User: The target is a HAD family phosphatase from a Deltaproteobacteria bacterium: MDRDRDSCSLGIIFDLDGVIIDSEGLQYRAYCRVLQPFGVQVTREEYGREWIAGGRGPEYAVKKYNLPMAPDQLRALKNPVYQELLHSEVTLMPGAVAALARLGTTFPIALATNSKRDEVDYVMDRFELRGYFAAIVTREDYVGAKPEPAAFLTAAARLGLPPDRCVVIEDAHKGVVAAHRAGCLCIAVPHDFTIDNDFTLATRVVKSLDEISVDLIESLVLTR

The starting design is a 64-residue minibinder: MSEAAEVVERALEFLAEYEESDDDGDDEIEELVEMIREPFPGLSSEDAVALIAEVFKEFARRRR

Structure prediction before any mutation:
């Protein structure tokens, strides 16, 4: 191990959705609203288990409920409703600002998300979060959404760090897979919609952002 | 024909033309939202989307 440089050359890469903002419930509600005209009702349990953990999202629903549209059309139909809910109701995940403040005193922090620039800009302004990030990587900045590694590779490059010196903070299976493929360390922080996801590729699973300390970050790198 | 019925028929014609194209669903839905909102400027995106869902159902019904 190269211990004399490990703690001085680390970066943190945060996901947005389900880590910084409490957005998955809004996605769920948006889908419920667009499915209502089709006579379809999806419980929170089905959504978490089949759509999220199963990784198929709208493809599952189109097939199961014989919907008269393609999966990408269902996703696109949901987006305007989701955006209205986001603008009217979005809140921060518990401990998000505290974690950014705490880790930012020691490590450069990047954001890497599948979300588009205009949504990210809204959230950054709404909650005054821009100052925490040395780099912000949105969907437009790379090719291949999570679970492909490009978002995290791009974020690591913008921090000026190799991927194996970066710790990704993620809430969901596809993000953990993306971090693994990028060669990053990964801390998973599941929530109600992702509790049943497969986190076996994560370096550590914690119960809340409050468990993520400078000491924890440094310990993960020293024991790799 | 009422203004609402005219908008629905325009939307159905648009879906028929779009089905023949290679474009993805995001552009399609954005165009439908604009088409619905033009004659009803006070309509929320949620209400416009609900109407679009009914258009998809009618489109599928006509093709059966």
């Amino acid at each position: 191990m190269d211990r004399d440089r490990d703690s001085c050359s680390l970066g943190i890469i945060f996901d947005l959705d389900g880590v910084i903002i409490d957005s998955e419930g809004l996605q769920y509600r948006a889908y419920c609203r667009v499915l209502q005209p089709f006579g379809v009702q999806v419980t929170r349990e089905e959504y978490g288990r089949e759509w999220i953990a199963g990784g198929r999202g709208p493809e599952y629903a189109v097939k199961k409920y014989n919907l008269p549209m393609a999966p990408d059309q269902l996703r696109a139909l949901k987006n305007p409703v989701y955006q209205e809910l986001l603008h009217s109701e979005v809140t921060l995940m518990p401990g998000a600002v505290a974690a950014l403040a705490r880790l930012g005193t020691t490590f450069p922090i990047a954001l890497a998300t599948n979300s588009k620039r205009d949504e990210v800009d809204y959230v950054m302004d709404r909650f005054e979060l821009r100052g925490y990030f040395a780099a912000i990587v949105t969907r437009e900045d790379y090719v291949g959404a999570k679970p492909e590694p490009a978002a995290f590779l791009t974020a690591a490059a913008r921090l000026g760090l190799p991927p194996d010196r970066c710790v990704v903070i993620e809430d969901a299976h596809k993000g953990v897979v993306a971090a693994h493929r990028a060669g990053c360390l990964c801390i998973a922080v599941p929530h109600d919609f992702t509790i049943d996801n497969d986190f076996t590729l994560a370096t550590r699973v914690v119960k809340s952002l409050d468990e993520i300390s400078v000491d924890l970050i440094e310990s993960l790198v020293l024991t790799r | 024909m009422s203004e609402a019925a005219e908008v629905v028929e325009r939307a159905l014609e648009f879906l028929a033309e779009y089905e023949e194209s290679d474009d993805d669903g995001d552009d399609e839905i954005e165009e439908l939202v604009e088409m619905i909102r033009e004659p009803f400027p006070g309509l929320s995106s949620e209400d416009a989307v609900a109407l679009i869902a009914e258009v998809f159902k009618e489109f599928a019904r006509r093709r059966r």

How does it sit on the target?

Advisor: Its second and third helices cover a mostly helical patch. Binder I29, V49 and I52 gather around target L77, while A53 meets target P37 and F38, and F56 meets target M69 and Q73. Binder E28 hydrogen bonds to target Q73, binder K57 to the target's P37 backbone, and binder E46 forms a salt bridge with target R33. All structures and outcomes here are computed predictions, not measurements.

User: Does the binder swap S44E improve recognition of the target?

Advisor: No, predicted recognition is essentially unaffected. Neither serine nor glutamate at this loop position keeps hold of the target, so the added charge has no partner. The starting design remains the parent sequence.

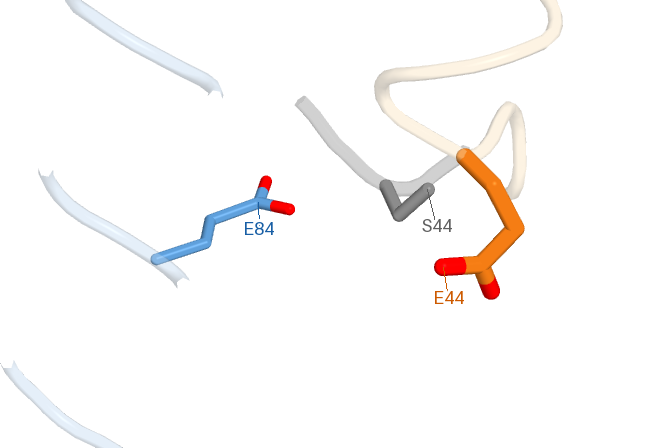
S44E near target E84, with the old side chain gray, the new one orange and target residues blue. In every panel, a dashed line is a polar contact in that particular model; the text counts only contacts that most of the models share.

User: Does the I52L, F56L mutant gain or lose affinity against the parent sequence?

Advisor: It loses much of its predicted affinity and is dropped. Binder I52 rests on target L77, and F56 on target M69 and Q73, but the mutant cannot be placed reliably. Leucine is hydrophobic too, so shape probably matters at one or both positions.

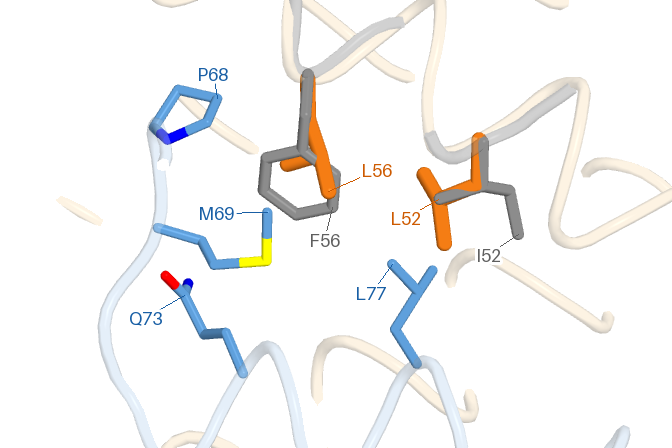
I52L and F56L with target P68, M69, Q73 and L77.

User: If the V33F, E46Y mutant were built, would it beat the parent sequence?

Advisor: Most likely, yes, and it becomes the parent sequence. On the binder's second helix, V33 only grazes target P80, whereas phenylalanine reaches both L77 and P80. Binder Y46 gives up the salt bridge to target R33 but lies against that arginine, with hydrogen bonds involving backbone to R33 and target E84. Binder S45 also settles onto target P80 and V81. Broader nonpolar contact plausibly helps, though the swaps share the credit.

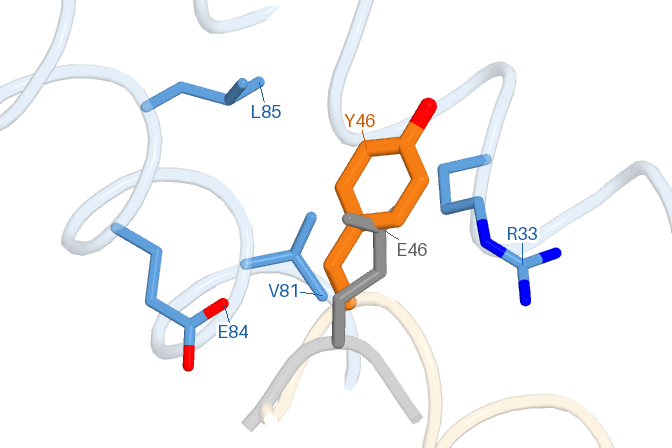
E46Y with target R33, V81, E84 and L85.

User: Do I52W and F56W improve recognition?

Advisor: No, predicted recognition worsens sharply, so neither is kept. The fit of binder I52 against target L77, and of F56 against target M69 and Q73, gives way to no dependable arrangement. With both leucines and tryptophans faring badly, this pair seems to need a particular shape.

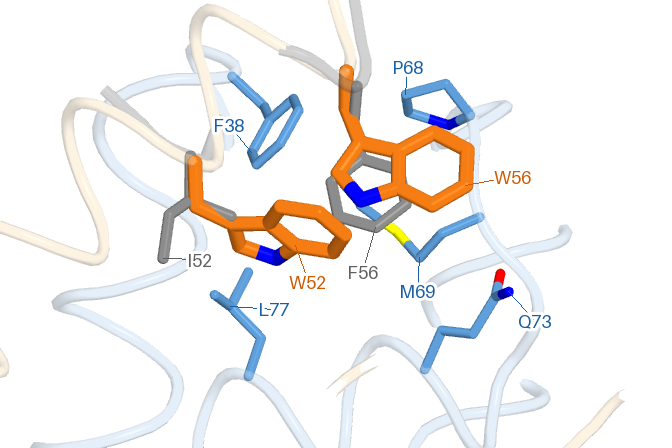
I52W and F56W with target F38, P68, M69, Q73 and L77.

User: Is affinity gained or lost with S45R and V49T?

Advisor: The mutant loses predicted affinity, and the parent sequence stays. Binder S45 touches target P80, V81 and E84 and hydrogen bonds to E84; arginine retains only P80. Binder V49 touches target R33 and L77, while threonine brings a hydroxyl among nonpolar V34, L77 and V81. Binder Y46 also loses its hydrogen bonds. A new salt bridge from binder D26 to target K116 apparently cannot compensate.

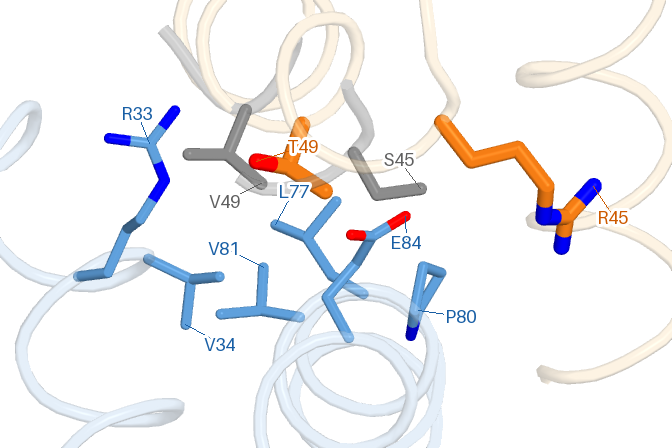
S45R and V49T with target R33, V34, L77, P80, V81 and E84.

User: Would a binder with S45Y outdo the parent sequence?

Advisor: Probably not; they are predicted to be even, and serine stays. Tyrosine keeps the contacts with target P80, V81 and E84 and the backbone hydrogen bond to E84. Serine's other hydrogen bond to E84 disappears, suggesting it is dispensable.

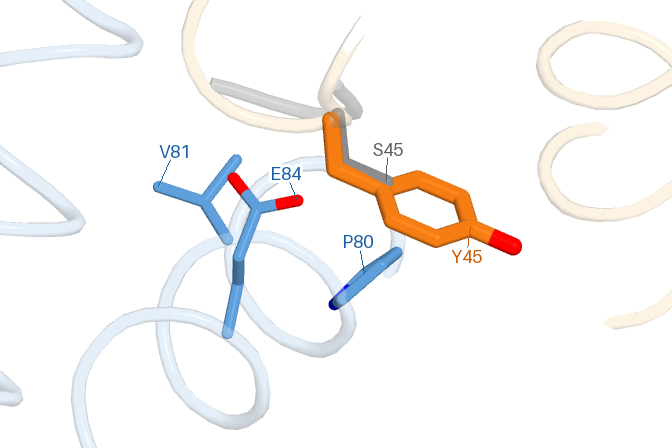
S45Y with target P80, V81 and E84.

User: Does V49G improve recognition?

Advisor: Yes, predicted recognition improves, and this mutant is the new parent sequence. Valine presses against target R33 and L77, while glycine only brushes V34, L77 and V81. The gains come elsewhere on the third helix: binder D47 forms a salt bridge with target R33, A50 meets the same arginine, and E54 reaches target P37. Binder S45 loses target V81 and a hydrogen bond to E84. Glycine usually destabilizes helices, but removing the side chain may let this one settle closer.

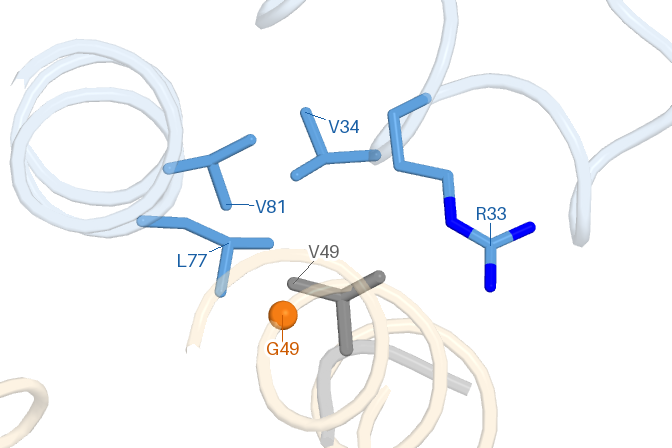
V49G with target R33, V34, L77 and V81.

User: Do G25S and A50F raise or lower affinity?

Advisor: They raise predicted affinity, and both join the parent sequence. On the binder's second helix, G25 hardly reaches target A76, whereas serine sits against D72 and Q73. Binder A50 touches only target R33, but phenylalanine spans R33, Q36 and P37. Aromatic rings lie well against arginine and proline, which may outweigh binder Y46 losing target L85. Neither swap is seen alone.

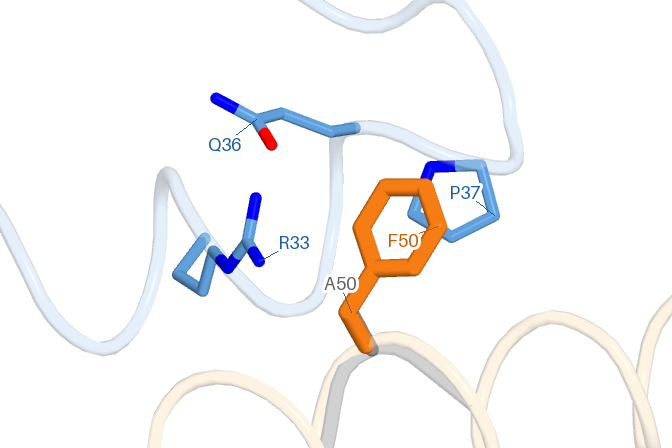
A50F with target R33, Q36 and P37.

User: Would the D26E, E54N mutant bind better than the parent sequence?

Advisor: Probably not; the prediction is a tie, so neither is adopted. Binder D26 skims target A76 and K116, and the longer glutamate makes a salt bridge with K116. Binder N54 touches target P37 just as E54 does. Salt bridges at an interface's rim often add little because water competes for both charges.

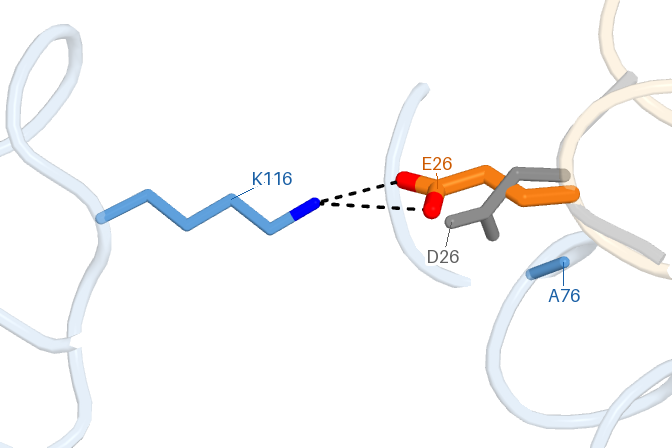
D26E with target A76 and K116.

User: Is recognition improved by A53P and K57R?

Advisor: No, it is predicted to be far worse, and both are dropped. Proline keeps binder A53's contacts with target V34, P37 and F38 and adds L77. Arginine, like binder K57, touches target F38 and hydrogen bonds to the P37 backbone. Binder Y46 gains target V81 and L85, while A60 loses target P68. These contacts hardly explain the decline; proline, which cannot donate a backbone hydrogen bond, may strain the third helix.

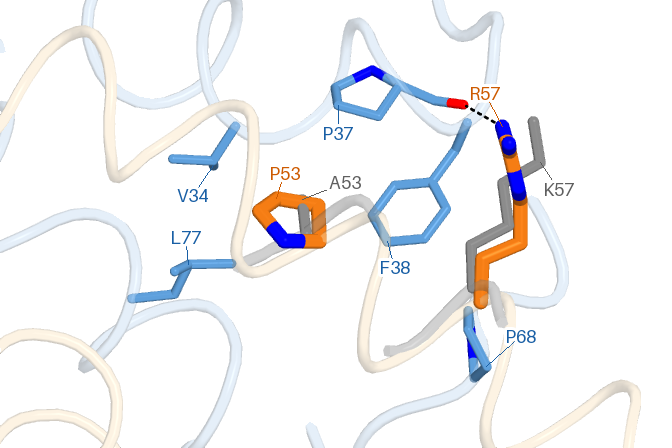
A53P and K57R with target V34, P37, F38, P68 and L77.

User: Does the S45R, A53E mutant gain or lose affinity?

Advisor: It loses heavily in the prediction and is set aside. Binder S45 lies against target P80 and E84, and A53 nestles among target V34, P37 and F38, but the mutant has no convincing placement. Burying a charge at that nonpolar spot is a likely cost, though S45R, also part of an earlier weaker mutant, may contribute.

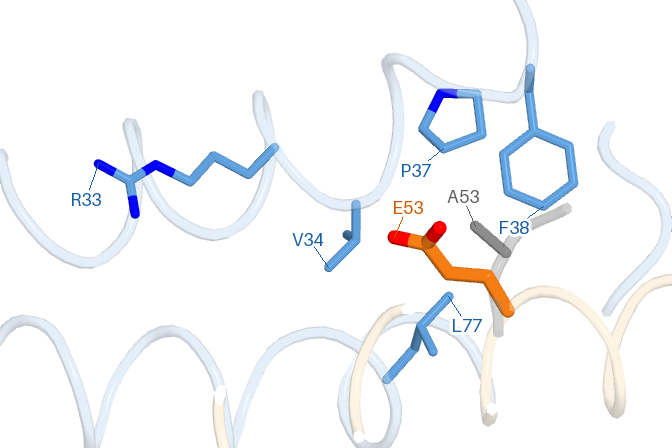
A53E with target R33, V34, P37, F38 and L77.

User: Would I29L with D47N beat the parent sequence?

Advisor: Probably not; it is expected to fall short, so the parent sequence stands. Leucine touches target A76 and L77 just as binder I29 does. At binder position 47, the salt bridge to target R33 becomes a neutral hydrogen bond. Losing that charge pairing is the visible change, but leucine's different branching could also matter.

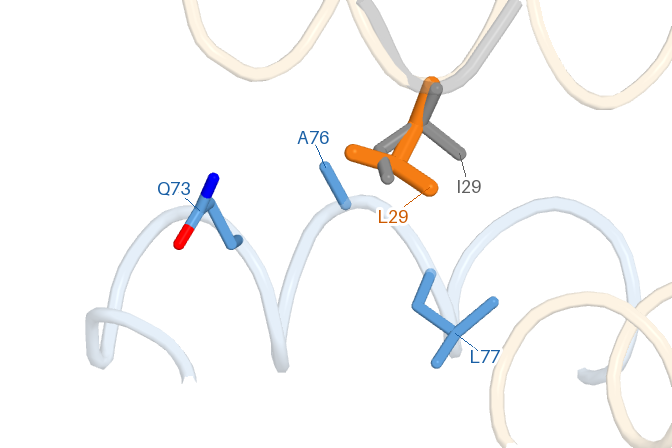
I29L with target Q73, A76 and L77.

User: Do F33I and A60W improve recognition?

Advisor: No, predicted recognition deteriorates badly, and neither is kept. Binder F33 covers target L77 and P80, and A60 meets target P68; after the swaps, the binding geometry is uncertain. Isoleucine offers less surface and tryptophan may crowd P68, but their effects cannot be separated.

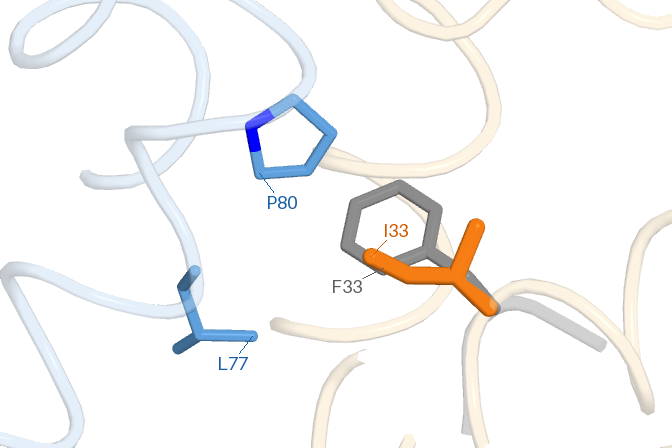
F33I with target L77 and P80.

User: Does E20K gain or lose affinity?

Advisor: Neither; predicted affinity is conserved, and the parent sequence is unchanged. This position on the binder's first helix makes no lasting contact with the target under either charge.

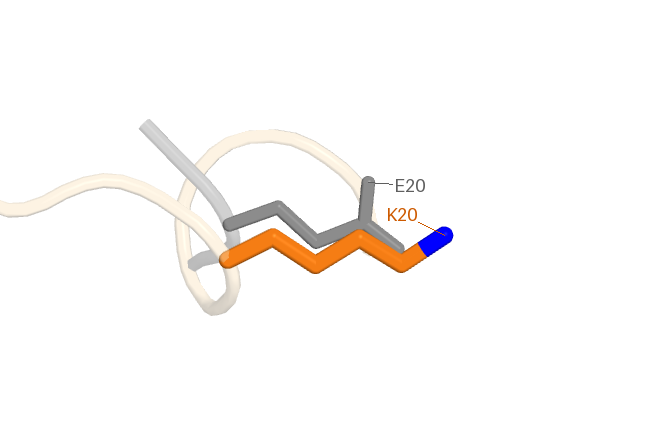
E20K, with no target residue close enough to draw.

User: Would an L15I mutant beat the parent sequence?

Advisor: Probably not; they come out level in the prediction, and leucine stays. Also on the binder's first helix, neither side chain engages the target.

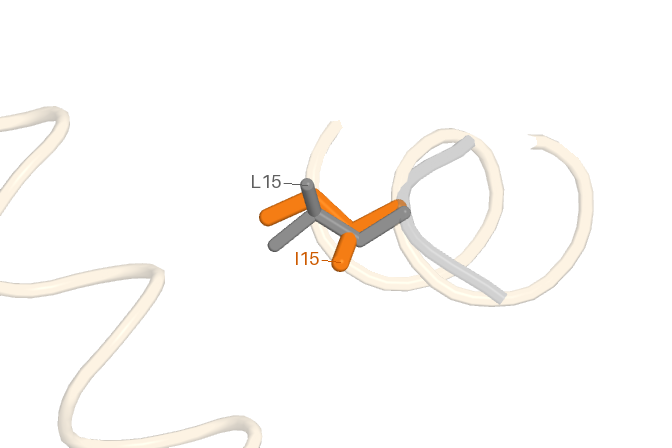
L15I, with no target residue near enough to show.

User: Do D26N and S45L improve recognition?

Advisor: No, predicted recognition is about the same, so they are not carried forward. Binder position 26 loses its faint contact with target A76 and K116. Leucine preserves serine's contacts with target P80 and E84, including the backbone hydrogen bond. Binder I29 gains target Q73 and Y46 gains target V81 and L85, while S25 loses target D72. Extra contacts need not mean a better design.

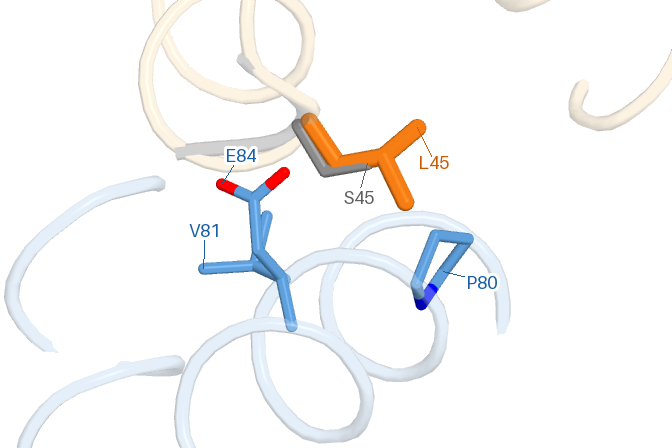
S45L with target P80, V81 and E84.

User: Does the A53W, E54P mutant gain or lose affinity?

Advisor: It suffers a large predicted loss and is discarded. Binder A53 fits against target V34, P37 and F38, with E54 beside P37, but the mutant finds no trustworthy position. Tryptophan is probably too large for that space, and proline may distort the helix.

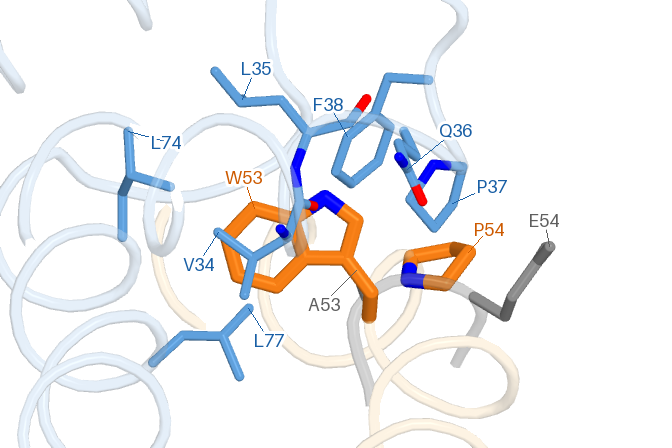
A53W and E54P laid onto the parent sequence's pose, with target V34, L35, Q36, P37, F38, L74 and L77.

User: If built, would the I29L, F33L mutant beat the parent sequence?

Advisor: Probably not; it is predicted to fall far short and is not kept. Binder I29 and F33 together cover target A76, L77 and P80, and with leucines the binder cannot be located with confidence. The earlier I29L mutant holds its place, which suggests that F33L, or the combination, does the extra damage.

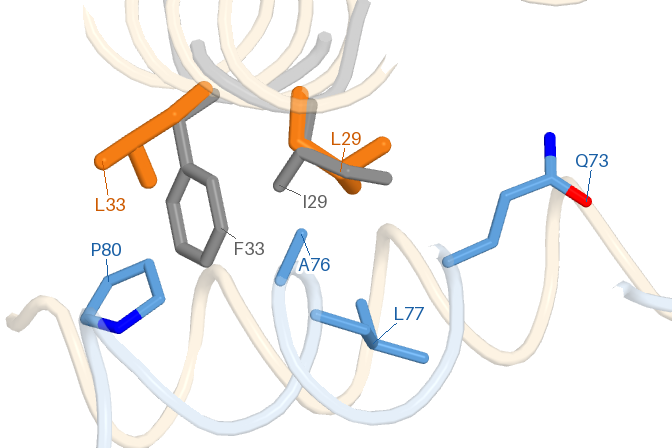
I29L and F33L with target Q73, A76, L77 and P80.

User: Which design comes out best overall?

Advisor: The one carrying G25S, V33F, E46Y, V49G and A50F: MSEAAEVVERALEFLAEYEESDDDSDDEIEELFEMIREPFPGLSSYDAGFLIAEVFKEFARRRR

It is predicted to bind far better than the starting design, with a confidently modelled interface.

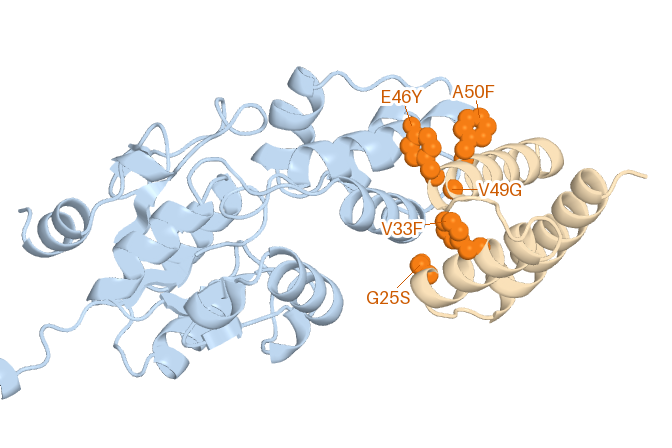
The whole final complex, target pale blue and binder pale orange, with side chains that differ from the start as orange spheres.

User: What does this target want from a binder?

Advisor: The predictions favor closely fitted hydrophobic side chains around target L77: binder I29, F33 and I52, with F56 against target M69 and Q73. They favor aromatic Y46 and F50 beside target R33, and an acidic D47 to pair with it. Small residues suit the close approaches: glycine at binder position 49, alanine at 53 against target V34, P37 and F38, and perhaps alanine at 60. On the polar side, binder S25 and E28 meet target Q73, and K57 bonds to the target's P37 backbone.

Binder position 45 accepts serine, tyrosine or leucine, and the swaps at 15, 20, 26 and 44 bring no evident benefit. The predictions argue against proline within the third helix, bulk or charge at 53, arginine at 45, and reshaping the hydrophobic side chains at 29, 33, 52 and 56. Those warnings come from paired swaps, so the blame on any single one remains an inference.